User: The target is an ABC transporter component from Pararhodospirillum photometricum, possibly just one domain of it: MEQLPGEMEKLRVELTALEKALADPALYARDPKGHQTKADRHVAAQAELAAAEDAWLELELLREELGR

The starting binder is a nanobody: QVQLVESGGGLVQAGGSLRLSCAASRSVSGINDMGWYRQAPGKQRELVADILRGGFTFYADSVKGRFTIARDNAKNTAYLQMNSLKPEDTAVYYCNAFLVSGGAERLWGQGTQVTVSS

Modelled complex:
Amino acid sequence: MEQLPGEMEKLRVELTALEKALADPALYARDPKGHQTKADRHVAAQAELAAAEDAWLELELLREELGR
Amino acid sequence: QVQLVESGGGLVQAGGSLRLSCAASRSVSGINDMGWYRQAPGKQRELVADILRGGFTFYADSVKGRFTIARDNAKNTAYLQMNSLKPEDTAVYYCNAFLVSGGAERLWGQGTQVTVSS
């Protein structure tokens, strides 16, 4: 539970790094397999972040409902 | 060079519907995500809806249940169906996509105005 904000921040940092690496034309040229792996991770990390954000919202709404 | 071509905005009364379209100007081998952000006057740009490669969708809380995003991969096009529009939905809507085709780039459309009158 306390891990969610840290996990979300790590995912945001990872997504920023992935987009920067994927935009480097030298990466595609020298390592097309690695480029594809990063492209696939980029999709997966976005889905993980969205799920974490939804889970965090649900916990915050529950805390408000319980008044704690 | 690839551009995002947007259409479908306009003026509509509250309770009405609009459909936005966003198409890549050329066929591309991969689009990791497509979606819309919106920006109202004096406010920060916010995510509205996004659809990932593979079909996963996510929405801002303020639009859940009213807006639906879909994509047609054969046409490299995303659609945003906006139902039950409210004056609070008034904004410039910007299409956004991350293209992965022999490299990668994040593209933004020019924006389309959506105005919902009460």
């Amino acid at each position: 539970m306390e891990q969610l904000p840290g996990e979300m921040e790590k995912l945001r940092v990872e997504l920023t790094a992935l987009e920067k690496a994927l935009a480097d034309p030298a990466l595609y040229a020298r390592d097309p397999k690695g480029h594809q792996t990063k492209a696939d991770r980029h999709v997966a990390a976005q889905a993980e972040l969205a799920a974490a954000e939804d889970a965090w919202l649900e916990l915050e709404l529950l805390r408000e409902e319980l008044g704690r | 060079q690839v551009q995002l071509v947007e259409s479908g905005g306009g003026l509509v009364q509250a309770g009405g519907s609009l459909r936005l379209s966003c198409a890549a100007s050329r066929s591309v081998s991969g689009i990791n995500d497509m979606g819309w952000y919106r920006q109202a006057p004096g406010k920060q740009r916010e995510l509205v809806a996004d659809i990932l490669r593979g079909g996963f969708t996510f929405y801002a809380d303020s639009v859940k249940g009213r807006f639906t995003i879909a994509r047609d991969n054969a046409k490299n096009t995303a659609y945003l169906q906006m139902n039950s529009l409210k004056p609070e939905d008034t904004a410039v809507y910007y299409c956004n996509a991350f293209l992965v085709s022999g490299g990668a780039e994040r593209l933004w459309g020019q924006g389309t105005q959506v105005t919902v009158s009460s």

Where does it sit?

Advisor: On a helical surface running from the target's Leu22, Pro25 and Tyr28, past His42, Val43 and Gln46, to Ala50 and Asp54. Numbering is sequential along each chain, not by an antibody scheme. Every structure and outcome here comes from computational prediction, with nothing measured in an assay.

User: Take the starting design as the baseline. Its Asp33, in CDR1, hydrogen-bonds to the target's Gln46 and rests against it. How is binding affected by Asp33Tyr?

Advisor: Very negatively, in the prediction. The variant has no reliable pose, so its contacts are unknown. A bulky ring may not fit where the short carboxylate meets Gln46.

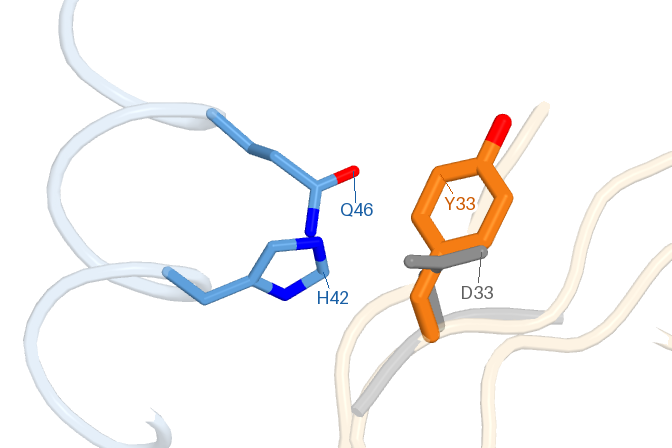
Asp33Tyr overlaid on the baseline pose near the target's His42 and Gln46, with the old side chain gray, the new one orange and target residues blue. Only one of the repeated predictions is pictured each time, with dashes for its possible hydrogen bonds; the text goes by what most predictions agree on, which may be fewer bonds.

User: The binder's Asp50, in CDR2, only grazes the target's Gln46. How should Asp50Arg rank against the baseline?

Advisor: Above it in predicted binding, so it becomes the baseline. Arg50 hydrogen-bonds to Gln46, probably because its longer side chain brings donors within reach of the amide. The gain comes despite the binder's Asp33 now lying near the like-charged Glu19 of the target.

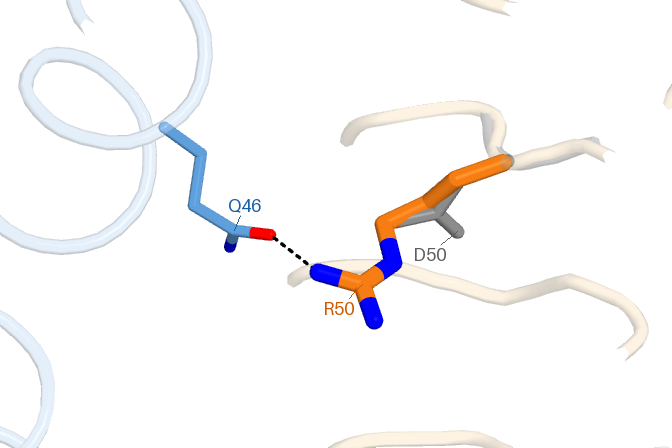
Asp50Arg beside the target's Gln46.

User: Arg50 now bonds to the target's Gln46. Tell me whether Arg50Gly leaves binding better or worse.

Advisor: Much worse, as modelled, with no dependable pose. Glycine cannot supply that bond and may leave a gap. Arg50 stays.

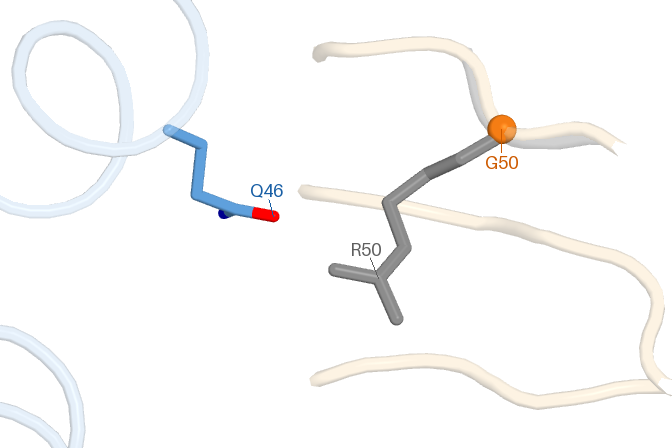
Arg50Gly overlaid on the baseline pose, with the target's Gln46.

User: In CDR3, Gly102 brushes the target's Tyr28, while Ala104 packs against the target's Leu22 and shares a backbone hydrogen bond with it. What do Gly102Ser and Ala104Asp do together?

Advisor: Predicted binding falls sharply, and the pose is uncertain. A charge against leucine could be costly, or the loop may need glycine's flexibility; the pair doesn't separate these explanations.

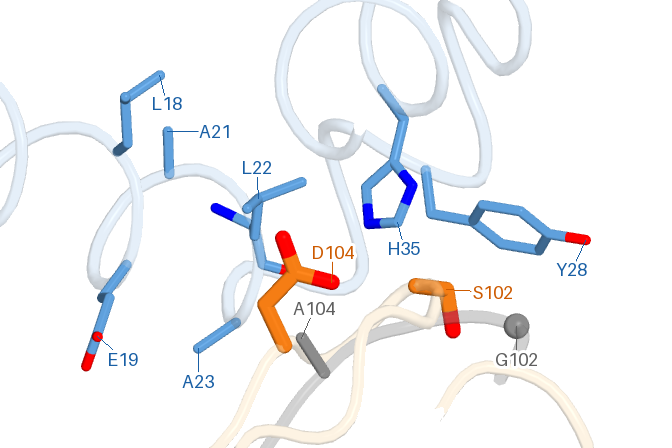
Gly102Ser and Ala104Asp overlaid on the baseline pose, near target residues including Glu19, Leu22 and Tyr28.

User: Also in CDR3, Gly103 lightly touches the target's Leu22, Tyr28 and His35, and Arg106 forms a salt bridge with its Glu19. Where does Gly103Thr with Arg106Ser rank?

Advisor: Far below the baseline in the prediction, without a trustworthy pose. Serine cannot replace the salt bridge, and branched threonine may disturb the loop. Either could be responsible.

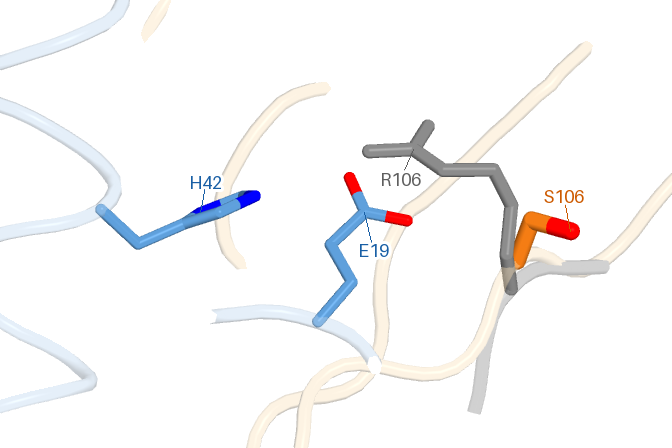
Arg106Ser overlaid on the baseline pose, with the target's Glu19 and His42.

User: The binder's Asp33 bonds to and packs against the target's Gln46, with Glu19 nearby. Is Asp33Glu better or worse?

Advisor: It is predicted to be far worse, and no convincing pose emerges. The charge is unchanged, which suggests that length matters: one extra carbon may misplace the carboxylate.

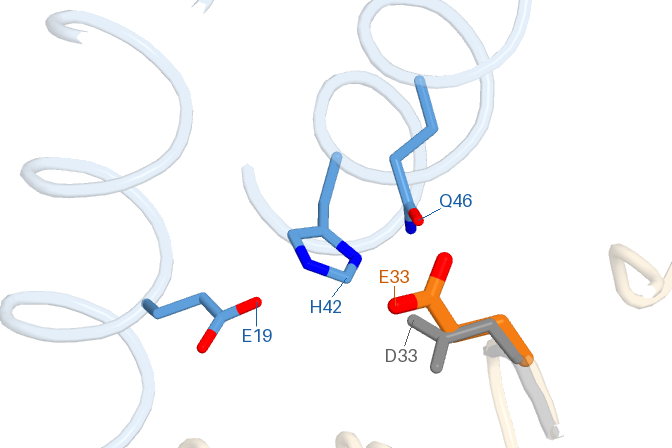
Asp33Glu overlaid on the baseline pose, with the target's Glu19, His42 and Gln46.

User: Val100, in CDR3, makes only glancing contact with the target's His35 and Ala39. How does Val100Tyr affect binding?

Advisor: Very negatively, by the computation, which cannot place the binder with confidence. Light contact need not mean spare room, and tyrosine may be too large here.

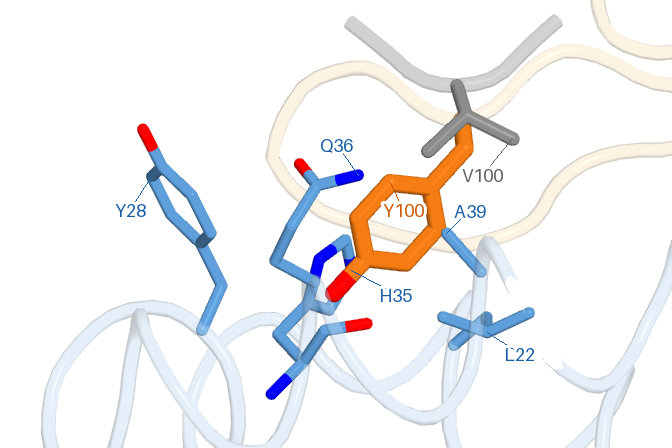
Val100Tyr overlaid on the baseline pose, near target residues including Tyr28, His35 and Ala39.

User: Phe58, in CDR2, lies against the target's Ala50. How does Phe58Tyr rank?

Advisor: Far below the baseline in predicted binding. Tyr58 still packs against Ala50, so the contacts don't explain the drop. Poor accommodation of the added hydroxyl is only a guess.

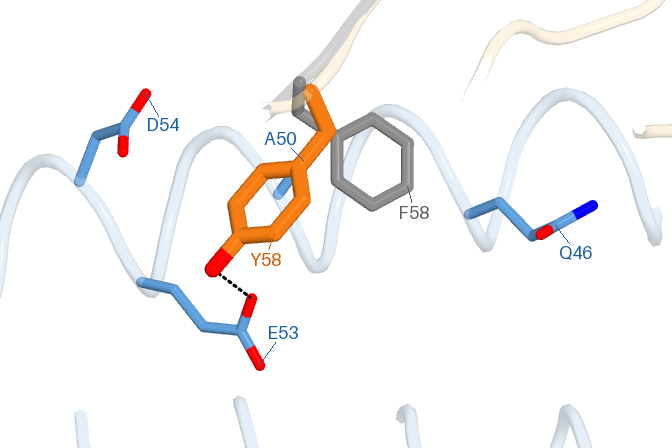
Phe58Tyr with the target's Gln46, Ala50, Glu53 and Asp54.

User: Leu52, in CDR2, nestles against the target's Val43, Gln46 and Ala47. Does Leu52Asn leave binding better or worse?

Advisor: Much worse, as predicted. Asn52 hydrogen-bonds to Gln46 and the backbone of Val43, and the binder's Phe58 gains contact with the target's Glu53. But leucine's packing goes, as does the bond from Arg50 to Gln46, and the binder's Phe56 and Asp61 lose their packing on the target's Ala50 and Leu57, respectively. New hydrogen bonds apparently cannot make up for a good nonpolar fit.

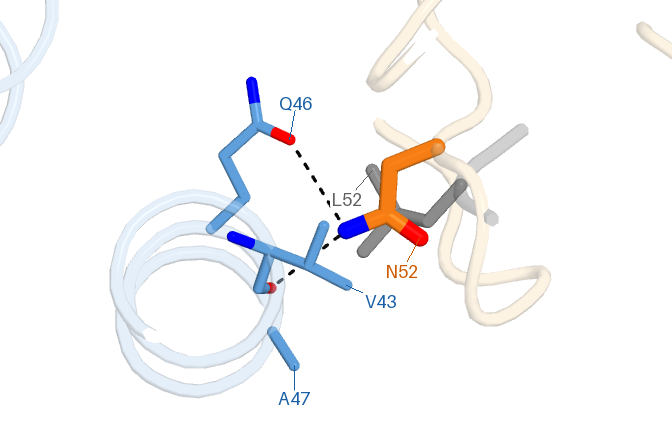
Leu52Asn with the target's Val43, Gln46 and Ala47.

User: The binder's Gly103 skims the target's Leu22, Tyr28 and His35, and Ala104 holds Leu22 through packing and a backbone bond. What is the effect of Gly103Glu with Ala104Lys?

Advisor: A large loss in predicted binding, with no settled pose. Long charged side chains may suit this largely nonpolar patch poorly, though neither can be blamed individually.

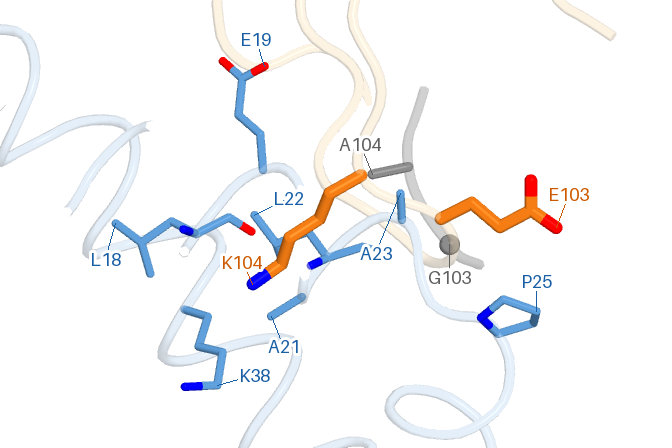
Gly103Glu and Ala104Lys overlaid on the baseline pose, near target residues including Leu22, Ala23 and Pro25.

User: In CDR1, Asn32 hydrogen-bonds to the target's His42 and Ala39 backbone and packs against its Val43, while Asp33 bonds to Gln46. Where does Asn32Asp with Asp33Ser rank?

Advisor: Far below the baseline, as computed, and its placement is unreliable. Aspartate lacks asparagine's side-chain donor, and serine may fall short of Gln46. Either change could undo this polar network.

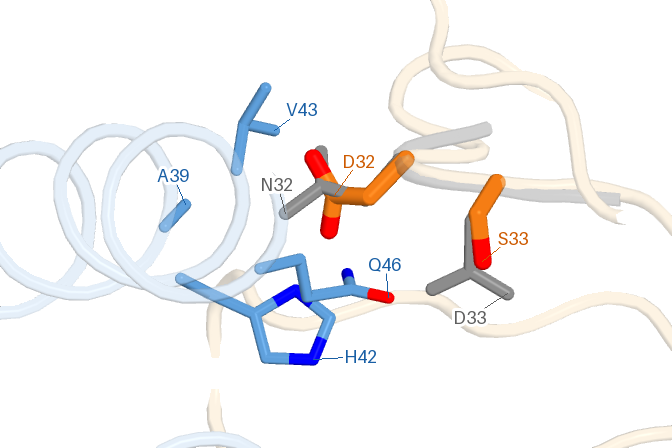
Asn32Asp and Asp33Ser overlaid on the baseline pose, with the target's Ala39, His42, Val43 and Gln46.

User: The binder's Gly103 just reaches the target's Leu22, Tyr28 and His35. Is Gly103Lys on its own better or worse?

Advisor: Far worse in the prediction, with no credible pose. A change at 103 alone is therefore enough to upset the modelled interface, perhaps because a long charged chain fits badly there.

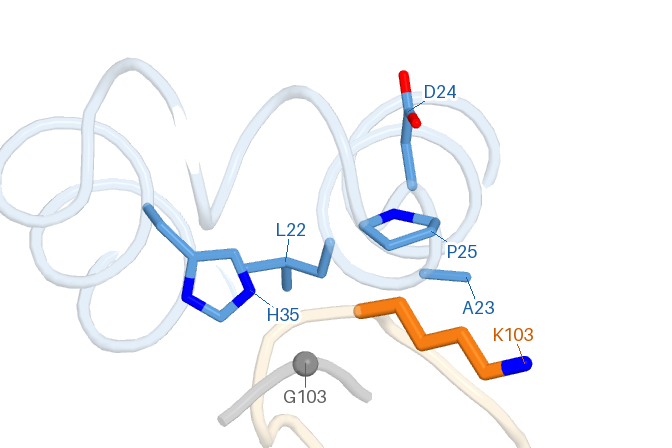
Gly103Lys overlaid on the baseline pose, near target residues including Leu22, Pro25 and His35.

User: How is binding affected by Phe58Pro, which replaces the ring resting on the target's Ala50?

Advisor: Very negatively, as modelled, leaving the pose in doubt. Proline has less reach and no backbone NH, so it may both lose the contact and distort the binder's strand.

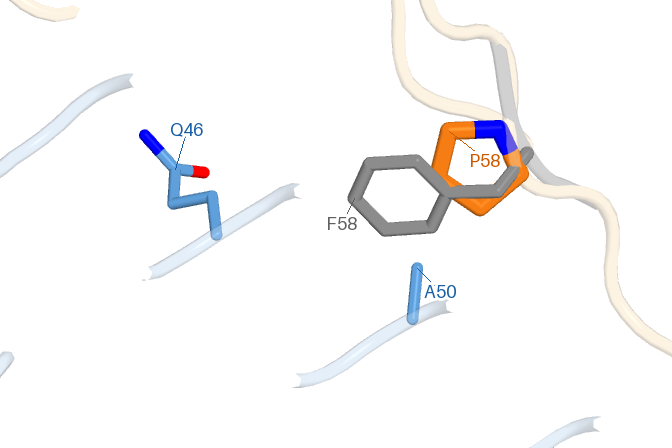
Phe58Pro overlaid on the baseline pose, with the target's Gln46 and Ala50.

User: The binder's Asp33 bonds to the target's Gln46 and sits near Glu19, while Val100 grazes the target's His35 and Ala39. How does Asp33Asn with Val100Asn rank?

Advisor: Far below the baseline in predicted binding, with no firm pose. Removing the like charge near Glu19 might seem helpful, but Gln46 may favor a carboxylate partner, or position 100 may need to stay nonpolar. The pair cannot tell us which.

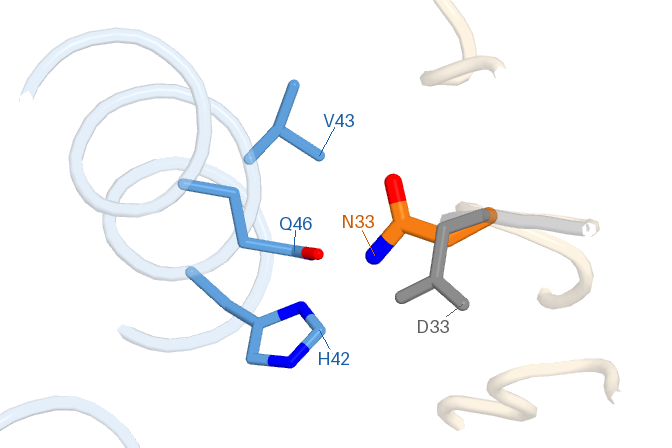
Asp33Asn overlaid on the baseline pose, with the target's His42, Val43 and Gln46.

User: The binder's Phe58 packs against the target's Ala50, and Gly103 lightly meets the target's Leu22, Tyr28 and His35. Do Phe58Ile and Gly103Pro together leave binding better or worse?

Advisor: Better, in the prediction, and both carry into the new baseline. Ile58 keeps the Ala50 contact, while Pro103 packs against the target's Pro25 and Tyr28. More of CDR3 engages the target too: Val100 packs against Ala39, and Ser101 and Gly102 make backbone hydrogen bonds to Tyr28 and His35, respectively.

The binder's Asp33 moves clear of Glu19 and stops packing against Gln46, though their hydrogen bond remains, and the binder's Asp61 leaves Leu57. Proline may steady the loop in a complementary shape, but neither substitution is tested alone, so the credit stays with the pair.

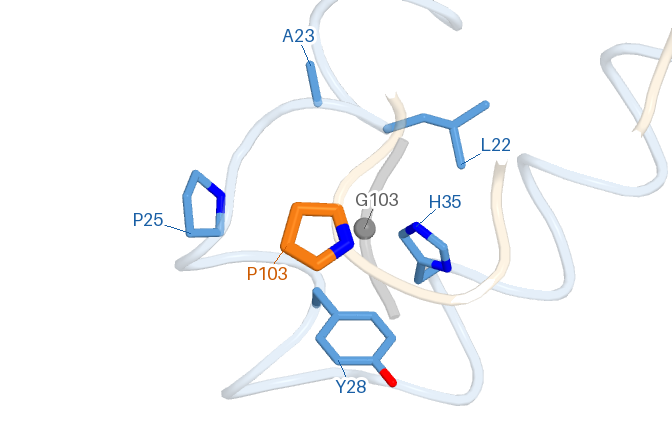
Gly103Pro with the target's Leu22, Ala23, Pro25, Tyr28 and His35.

User: In this baseline, Arg53 of CDR2 packs against the target's Val43, and Pro103 against its Pro25 and Tyr28. What do Arg53Lys and Pro103Asp do to binding?

Advisor: They lower it greatly in the prediction, and no reliable pose remains. Aspartate would put a charge against two rings and loosen the loop, although lysine's different shape could also contribute.

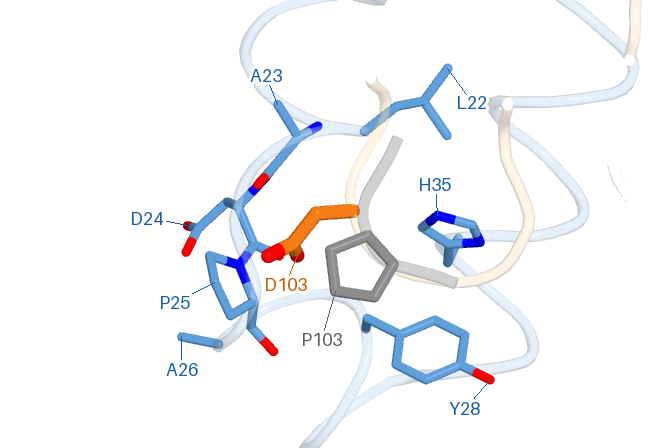
Pro103Asp overlaid on the baseline pose, near target residues including Asp24, Pro25 and Tyr28.

User: With the binder's Pro103 lying against the target's Pro25 and Tyr28, how should Pro103Tyr rank?

Advisor: Far below the baseline in predicted binding. Tyr103 packs against the target's Ala23 and Pro25 but no longer Tyr28. The binder also loses the bonds from Ser101 to Tyr28 and from Arg50 to Gln46. This suggests that a compact shape matters more here than a large packing surface.

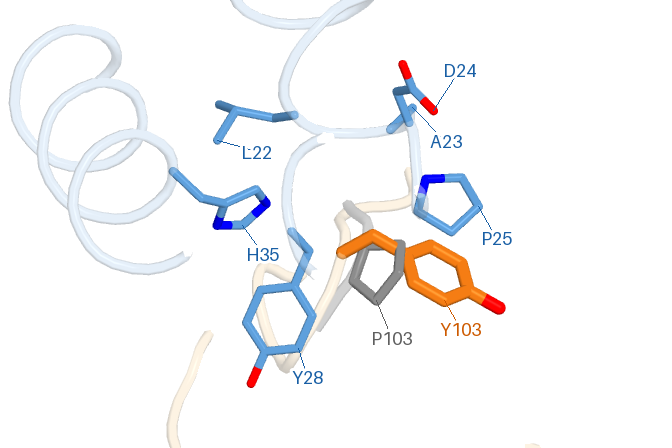
Pro103Tyr near target residues including Ala23, Pro25 and Tyr28.

User: Which design comes out best overall?

Advisor: The one carrying Asp50Arg, Phe58Ile and Gly103Pro: QVQLVESGGGLVQAGGSLRLSCAASRSVSGINDMGWYRQAPGKQRELVARILRGGFTIYADSVKGRFTIARDNAKNTAYLQMNSLKPEDTAVYYCNAFLVSGPAERLWGQGTQVTVSS

It is predicted to bind far better than the starting design, with a confidently modelled interface.

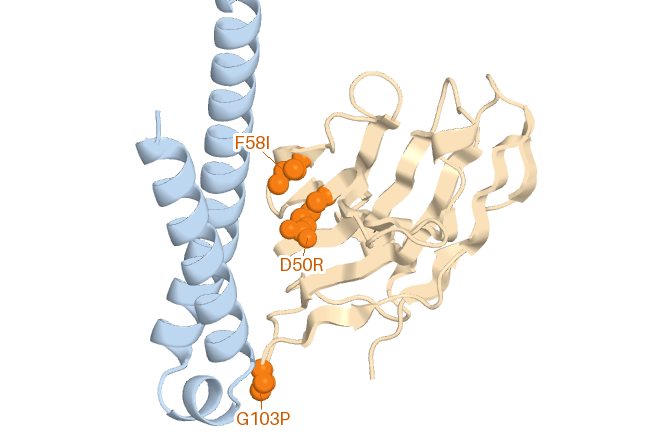
The whole final complex, with the target pale blue, the binder pale orange and side chains that differ from the start as orange spheres.

User: What does this target want from a binder?

Advisor: The predictions favor hydrogen bonds around the target's Gln46, flanked by close nonpolar packing. Gln46 pairs with a short carboxylate at binder position 33 and a long donor, arginine, at 50, while Asn32 bonds to the target's Ala39 and His42. The binder's Leu52, Phe56 and Ile58 cover the strip formed by Val43, Ala47 and Ala50, with Arg53 also resting on Val43.

In CDR3, they favor compact residues: Val100 against the target's Ala39, Pro103 against Pro25 and Tyr28, and Ala104 against Leu22, supported by backbone bonds from positions 101, 102 and 104. The binder's Phe98 packs against Glu19, Leu22 and His42, and Lys64 and Arg106 form salt bridges with the target's Asp54 and Glu19, respectively, though none of these three is tested alone.

The predictions argue against larger side chains at binder position 33, glycine at 50, polar asparagine at 52, tyrosine or proline at 58, tyrosine at 100, and long or bulky side chains at 103. Charges at 104 also look unfavorable, but that evidence comes only from paired substitutions.